Student: The target is ribosomal silencing factor RsfS: MTATDQALDALALAARAADSKGGDDLVALDVSGPLPFTDVFLLVSGNSERNVIAIADEIEDTLREAGVSTLRREGHSTGRWILLDFGDLVVHVFHPEDRLYYGLERLWLDCPAVPVAPLLAG

The starting minibinder is: MRKRRKLKRKYRDILWKAFTELQKDFLKLLAEVEDEEEYEALRELLYEAVKELIEKVEEAMEQ

This is the structural model for those sequences.
């Protein structure tokens, strides 16, 4: 199982939205092997609780304008670890302390990385 | 291989919720683990638990 073109299109939009709001340390993982309910995790760090919330809001707005609805949202009010479920894409927006504490990408280190830098070019 | 993504909305929601809770709990446990071998053993346990959860739900859907 591999990530679909639709998942990769959503990833590109989300990554650009995150970048536009100062998102840092963008990492994308193809989780379609172990998980049947989604294809890609996008991990993003904000620089503050307020910035984490702003990044999550921009991602939701950008994807909604492209016709991709948020199915589920968790943790939004905390600004520490916000989880956005778009179906084929799940976005994790972290405060830097929580990014380090949880080590989410270490948990999934066997999953292939999806290069993010090309998605931001152009 | 079968397209597990075509699991339907109610089963997907159940899996997503169970998975996110399991992942968060394991991440909290793993944050306390200093030994690399113990960390890897717990990480593998999570993978196995996730696989079992998925298999159980898929079996229920096929019946």
């Amino acid at each position: 199982m591999t990530a679909t073109d639709q998942a990769l299109d959503a990833l590109a939009l989300a990554a650009r939205a995150a970048d536009s709001k100062g998102g840092d340390d963008l990492v994308a993982l193809d989780v379609s092997g172990p998980l049947p309910f989604t294809d890609v995790f996008l991990l993003v760090s904000g620089n503050s609780e307020r910035n984490v919330i702003a990044i999550a809001d921009e991602i939701e707005d950008t994807l909604r304008e492209a016709g991709v609805s948020t199915l589920r949202r968790e943790g939004h009010s905390t600004g520490r670890w916000i989880l956005l479920d778009f179906g084929d894409l799940v976005v994790h927006v972290f405060h830097p302390e929580d990014r380090l504490y949880y080590g989410l990408e270490r948990l999934w280190l066997d999953c292939p990385a999806v290069p993010v830098a090309p998605l931001l070019a152009g | 291989m079968r397209k597990r993504r075509k699991l339907k909305r109610k089963y997907r929601d159940i899996l997503w919720k169970a998975f996110t809770e399991l992942q968060k709990d394991f991440l909290k446990l793993l944050a306390e683990v200093e030994d690399e071998e113990e960390y890897e053993a717990l990480r593998e346990l999570l993978y196995e638990a996730v696989k079992e959860l998925i298999e159980k739900v898929e079996e229920a859907m096929e019946q």

Tutor: All structures and binding outcomes here are computer predictions, not measurements.

Student: Up, down or flat: how does the binder variant K8→T/W16→V/E58→L affect binding?

Tutor: Predicted binding goes far up, making this the running best. In helix 1, W16 lay against target F37, R72, E74, L83 and D85; valine keeps only F37. Binder L7 gains contact with F37, while D13 and K24 lose salt bridges. Tryptophan may have crowded this partly charged patch, but the credit is shared with the other mutations, which make no steady contact.

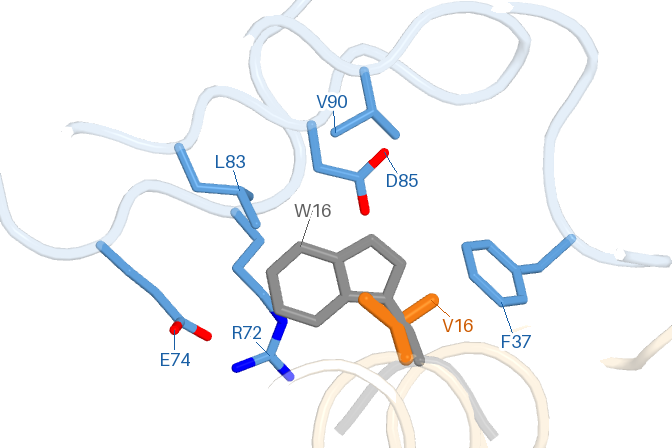
W16→V near target F37, R72 and D85, with the old side chain gray, the new orange and the target blue. Dashes in these pictures mark polar contacts in a single prediction; a bond that most other predictions lack is treated as absent in the text.

Student: Does R9→Q/R43→Q strengthen the binder's hold?

Tutor: No, predicted binding stays roughly level, so neither is kept. R9 only grazed target L71. In helix 2, glutamine retains R43's hydrogen bond to the target's L107 backbone but loses its packing there and its salt bridge to D110, which seems dispensable here.

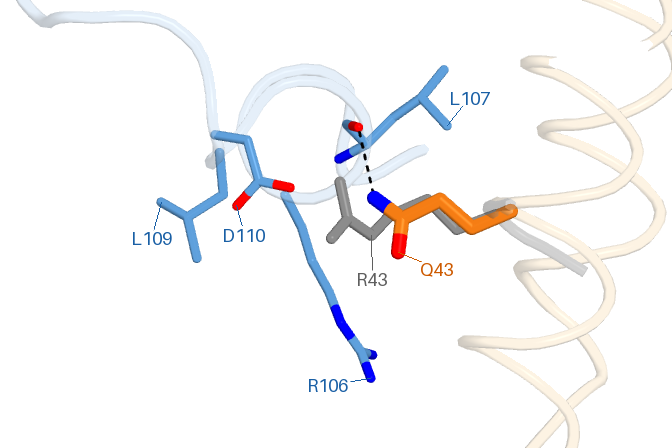
R43→Q beside target L107 and D110.

Student: How would L27→D/V50→L change engagement?

Tutor: It is predicted to weaken greatly, with no reliable bound arrangement. Binder L27 sat among target W81, Y102, L104 and L107, where burying a charge would probably be costly. V50, which brushed target L35, also changes, so the cause isn't isolated.

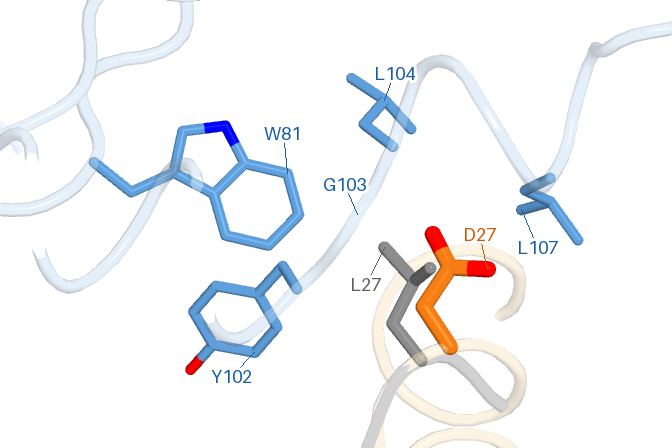
L27→D laid onto the earlier pose, among target W81, Y102, L104 and L107.

Student: Up, down or flat for L15→Y/R43→Y?

Tutor: Far down, in the prediction. Y15 keeps leucine's contacts with target P36 and F37. Y43 still holds L107 but cannot form the D110 salt bridge, and binder F19 loses target F41. The bulkier rings may shift how the helices sit.

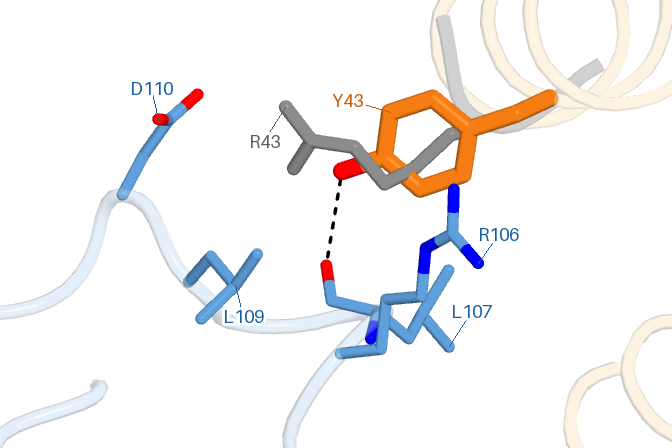
R43→Y beside target L107 and D110.

Student: Does R2→Y/K17→R/A60→E tighten the hold?

Tutor: No, computed binding hardly moves, and the running best stands. Binder R2 gives up a hydrogen bond to target T2 and a salt bridge to D39; tyrosine just skims G33 and P34. R17 packs against target R72 despite their like charges, and position 60 stays clear.

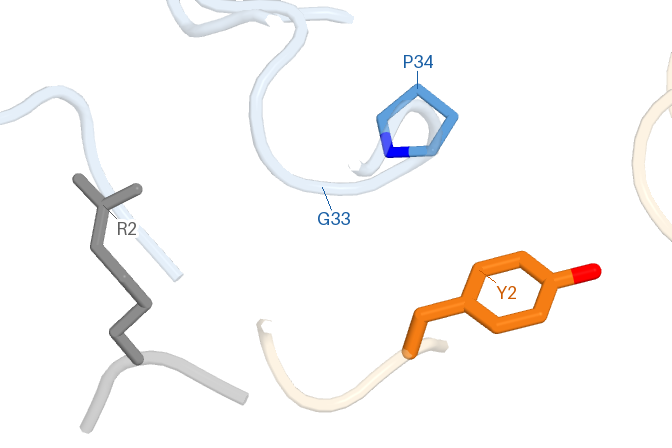
R2→Y near target G33 and P34, with the old binder laid onto the new pose.

Student: How would Y47→F/A49→R change engagement?

Tutor: Modelled engagement strengthens, and this becomes the running best. Binder Y47 touched target W108; phenylalanine reaches L107 too. Dropping the hydroxyl plausibly suits this hydrophobic surface, though R49 could contribute without touching the target.

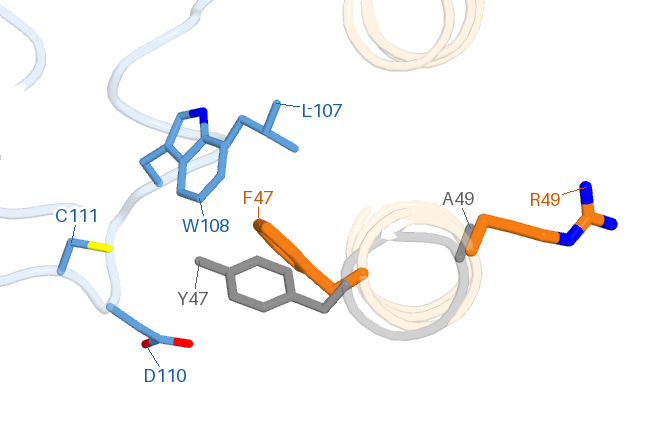
Y47→F/A49→R with target L107 and W108.

Student: Up, down or flat for L27→I/Y39→F?

Tutor: Predicted binding goes down. I27 keeps target W81, Y102 and L104 but misses L107, perhaps because it branches nearer the backbone. F39 still lies against target R106, without tyrosine's hydroxyl. Either could be responsible.

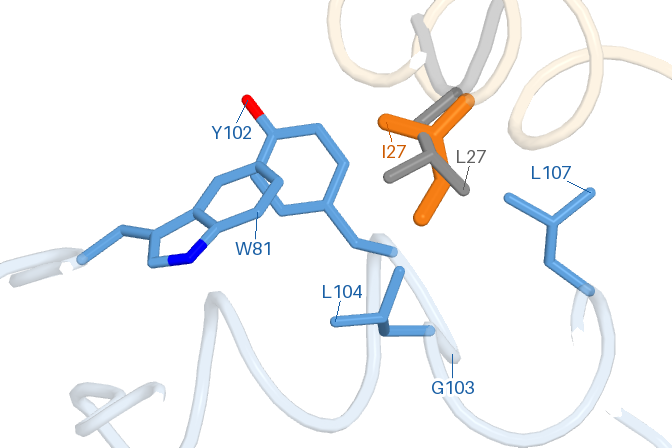
L27→I among target W81, Y102, L104 and L107.

Student: Does R5→M/V16→I/F19→A strengthen binding?

Tutor: No, it is predicted to get much weaker. Binder F19 filled a hydrophobic patch of target L35, F37, F41 and W108, and alanine reaches only F37. That gap is the likeliest cause, although I16 also adds contact with target R72. Position 5 still only brushes P36.

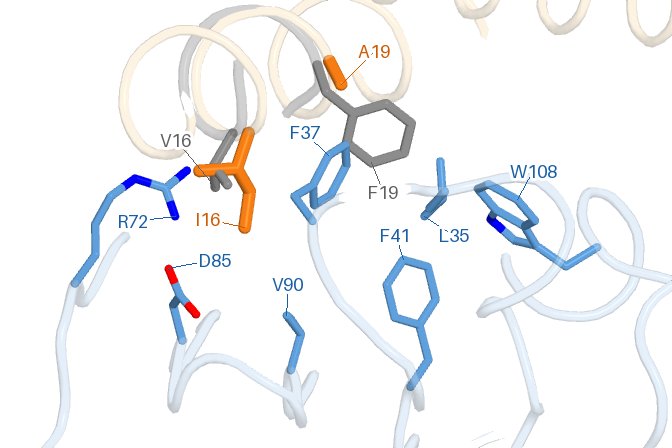
V16→I/F19→A near target L35, F37, F41, R72 and W108.

Student: How would R12→T/K17→R/K24→H affect engagement?

Tutor: Computed engagement weakens sharply. Binder R12 hydrogen-bonded to the backbone of target F37 and G87 and paired with D85; short, uncharged threonine scarcely reaches F37. R17 and H24 keep their contacts with target R72 and W81, so losing R12's network probably matters most.

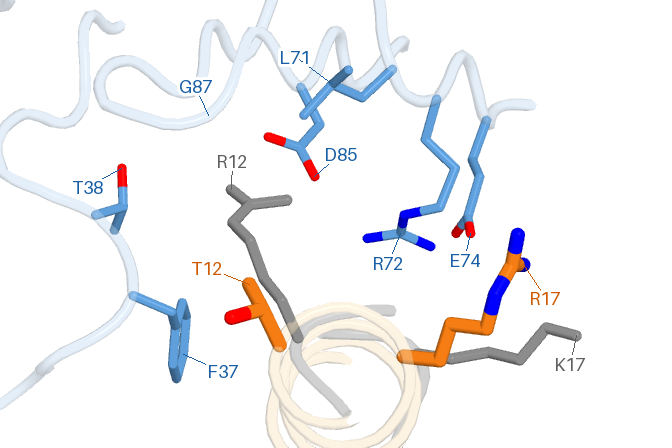
R12→T/K17→R near target F37, R72, D85 and G87.

Student: Up, down or flat for R9→L/R43→Y?

Tutor: Far down, by prediction. L9 makes no lasting contact, and Y43 again lacks the D110 salt bridge. Binder L7 and L15 slip off target F37, and F19 off F41. Since glutamine was tolerated without that bridge, the ring's shape may be the trouble.

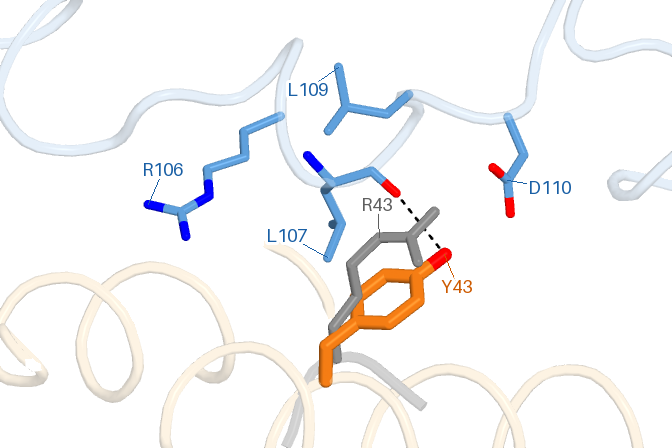
R43→Y next to target L107 and D110.

Student: Does R4→Q/R5→D/R43→H improve the hold?

Tutor: No, modelled binding drops steeply. The binder's opening loop loses its contacts with target P36 and T38, and sheds positive charge near acidic D39 and D88. H43 keeps L107 but loses D110. Both regions may contribute.

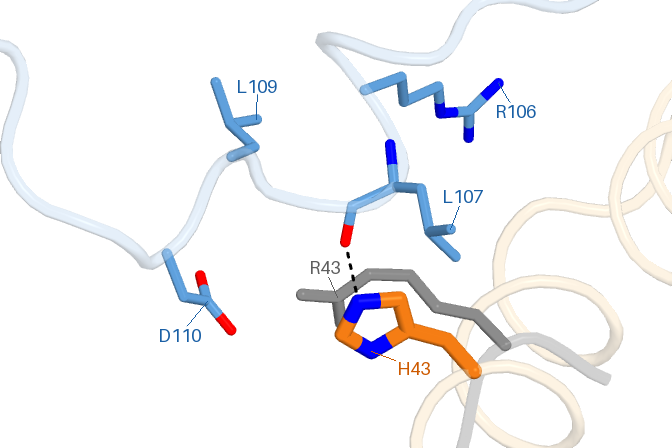
R43→H beside target L107 and D110.

Student: How would L27→Y/A31→S/Y39→F change engagement?

Tutor: It is expected to weaken greatly. Y27 trades target Y102 and L107 for new contacts around D98, L100 and F94. S31 loses alanine's contact with target Y101, while F39 adds Y102. Binder Q23, R43 and F47 all lose interactions with L107, suggesting the larger ring displaces the interface.

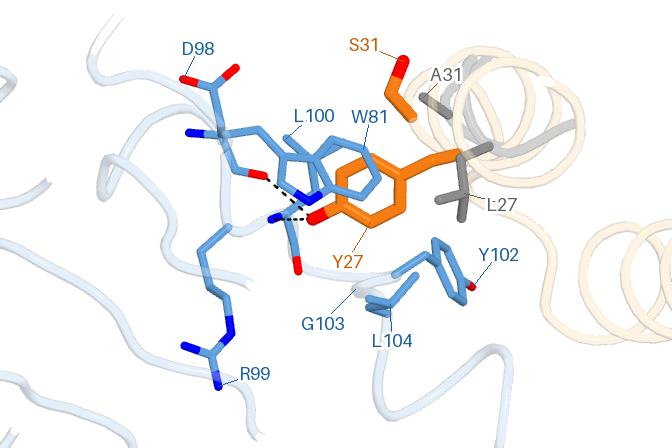
L27→Y/A31→S near target W81, D98, L100 and Y102.

Student: Up, down or flat for L7→F/K24→L/V50→I?

Tutor: Predicted binding is about flat, so none is kept. F7 retains target P36 but loses F37, L24 adds Y102 to W81, and I50 grazes W108 as well as L35. Small gains and losses may cancel.

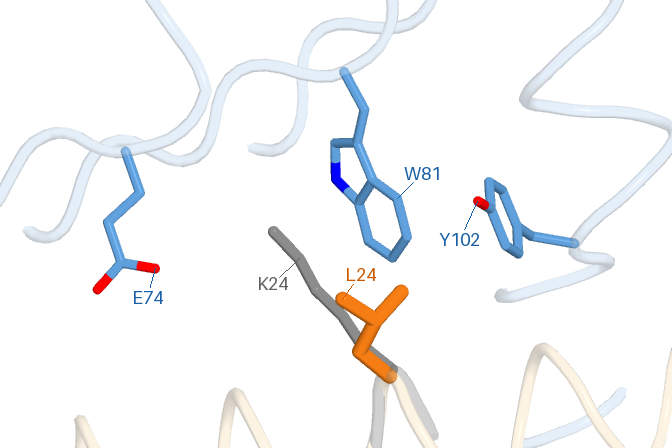
K24→L beside target W81 and Y102.

Student: Does E36→R/Y39→F/R43→Q strengthen binding?

Tutor: No, it falls a long way in the prediction. Binder position 36 loses its faint contact with target R106 and turns positive, F39 stays against R106, and Q43 keeps only the L107 backbone bond. Q43 was tolerated earlier, so suspicion falls on the other mutations or the combination. Every variant with F39 has fared worse, though its contacts don't show why.

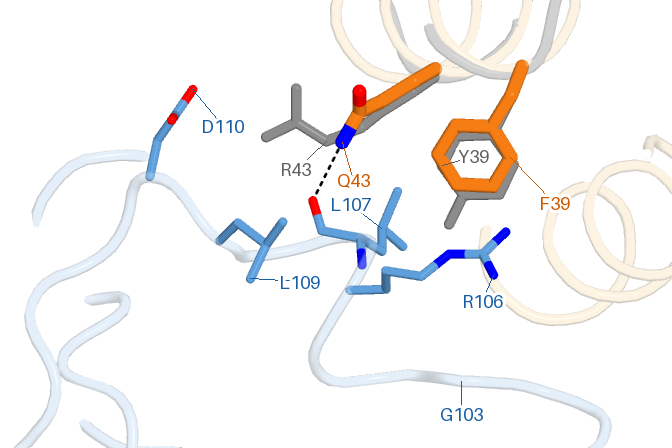
Y39→F/R43→Q near target R106, L107 and D110.

Student: How would D13→E/V16→Y/R43→W change engagement?

Tutor: Predicted engagement weakens greatly, and the binder finds no dependable placement. D13 had no steady contact. Large rings replace V16, against target F37, and R43, against L107 and D110, so crowding is plausible but uncertain.

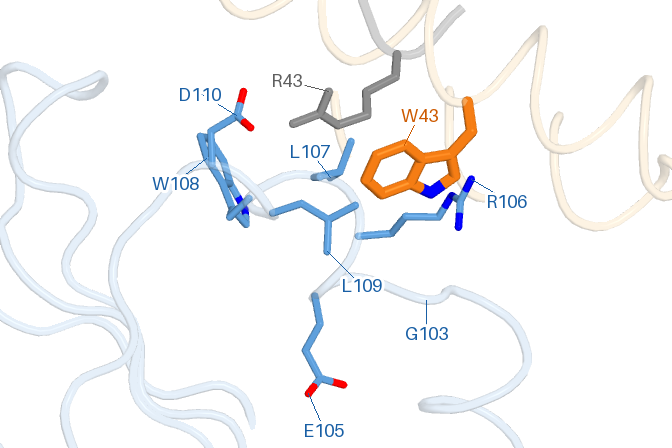
R43→W with target L107 and D110.

Student: Up, down or flat for L7→Y/F47→V/I54→V?

Tutor: Computed binding goes far down. Y7 keeps target F37 and hydrogen-bonds to the P36 backbone. V47 still touches L107 and W108, and V54 touches P36, but binder L46 loses L107. The contacts explain little; the smaller valines may pack too loosely.

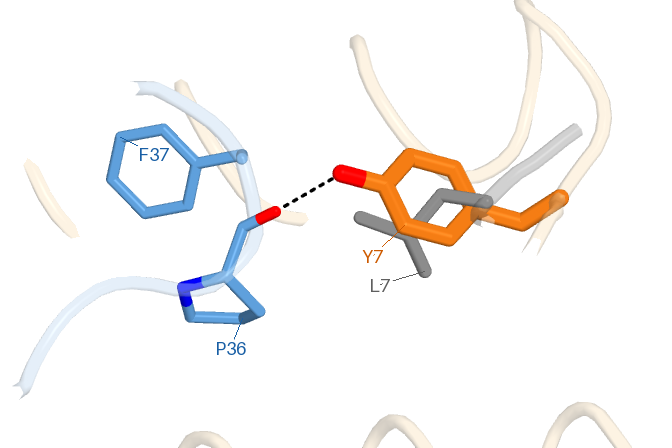
L7→Y beside target P36 and F37.

Student: Does L46→F/F47→L/M61→Q strengthen the hold?

Tutor: Yes, predicted binding strengthens, and these mutations are kept. L46 touched only target L107, whereas F46 covers W108 too. L47 retains W108 but gives up L107, and Q61 makes no steady contact. The ring may fit better at 46, though no mutation is tested alone.

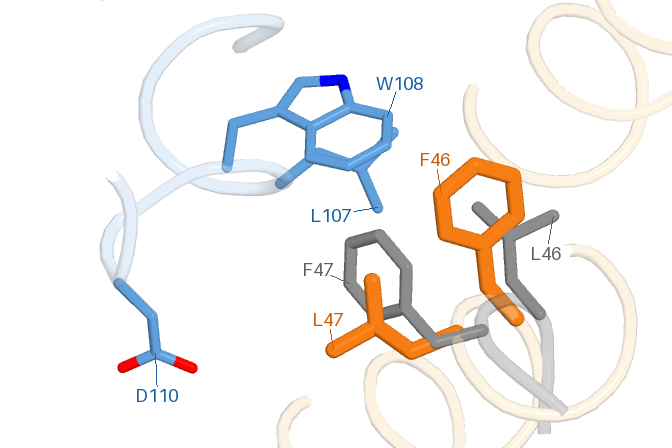
L46→F/F47→L against target L107 and W108.

Student: Which design is best overall?

Tutor: That last variant, predicted to bind far better than the start, with a confidently modelled interface. It carries K8→T/W16→V/L46→F/Y47→L/A49→R/E58→L/M61→Q: MRKRRKLTRKYRDILVKAFTELQKDFLKLLAEVEDEEEYEALRELFLERVKELIEKVLEAQEQ

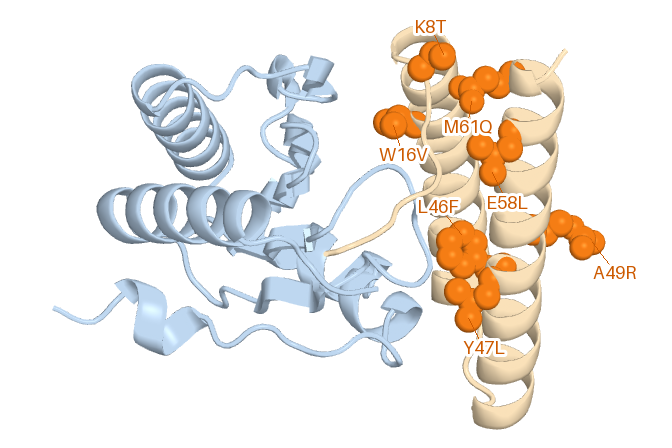
The final complex, with the target pale blue, the binder pale orange and side chains differing from the start as orange spheres.

Student: What does this target want from a binder?

Tutor: The predictions favor hydrophobic coverage supported by well-placed polar groups, with the caveat that mutations always came in combination. On binder helix 1, that means a large ring at 19 against target L35, F37, F41 and W108, leucine at 27 among W81, Y102, L104 and L107, and compact valine at 16 beside F37. Binder R12 supplies reach and charge for target D85 and the nearby backbone, and Q23 hydrogen-bonds to W108.

On helix 2, they favor sizeable nonpolar side chains at 46 and 47 over target L107 and W108, tyrosine at 39 against R106, and long, flexible arginine at 43 beside L107 and D110.

They argue against rings at binder positions 16 and 43, against shrinking R12 or F19, and against charge, extra bulk or early branching at 27.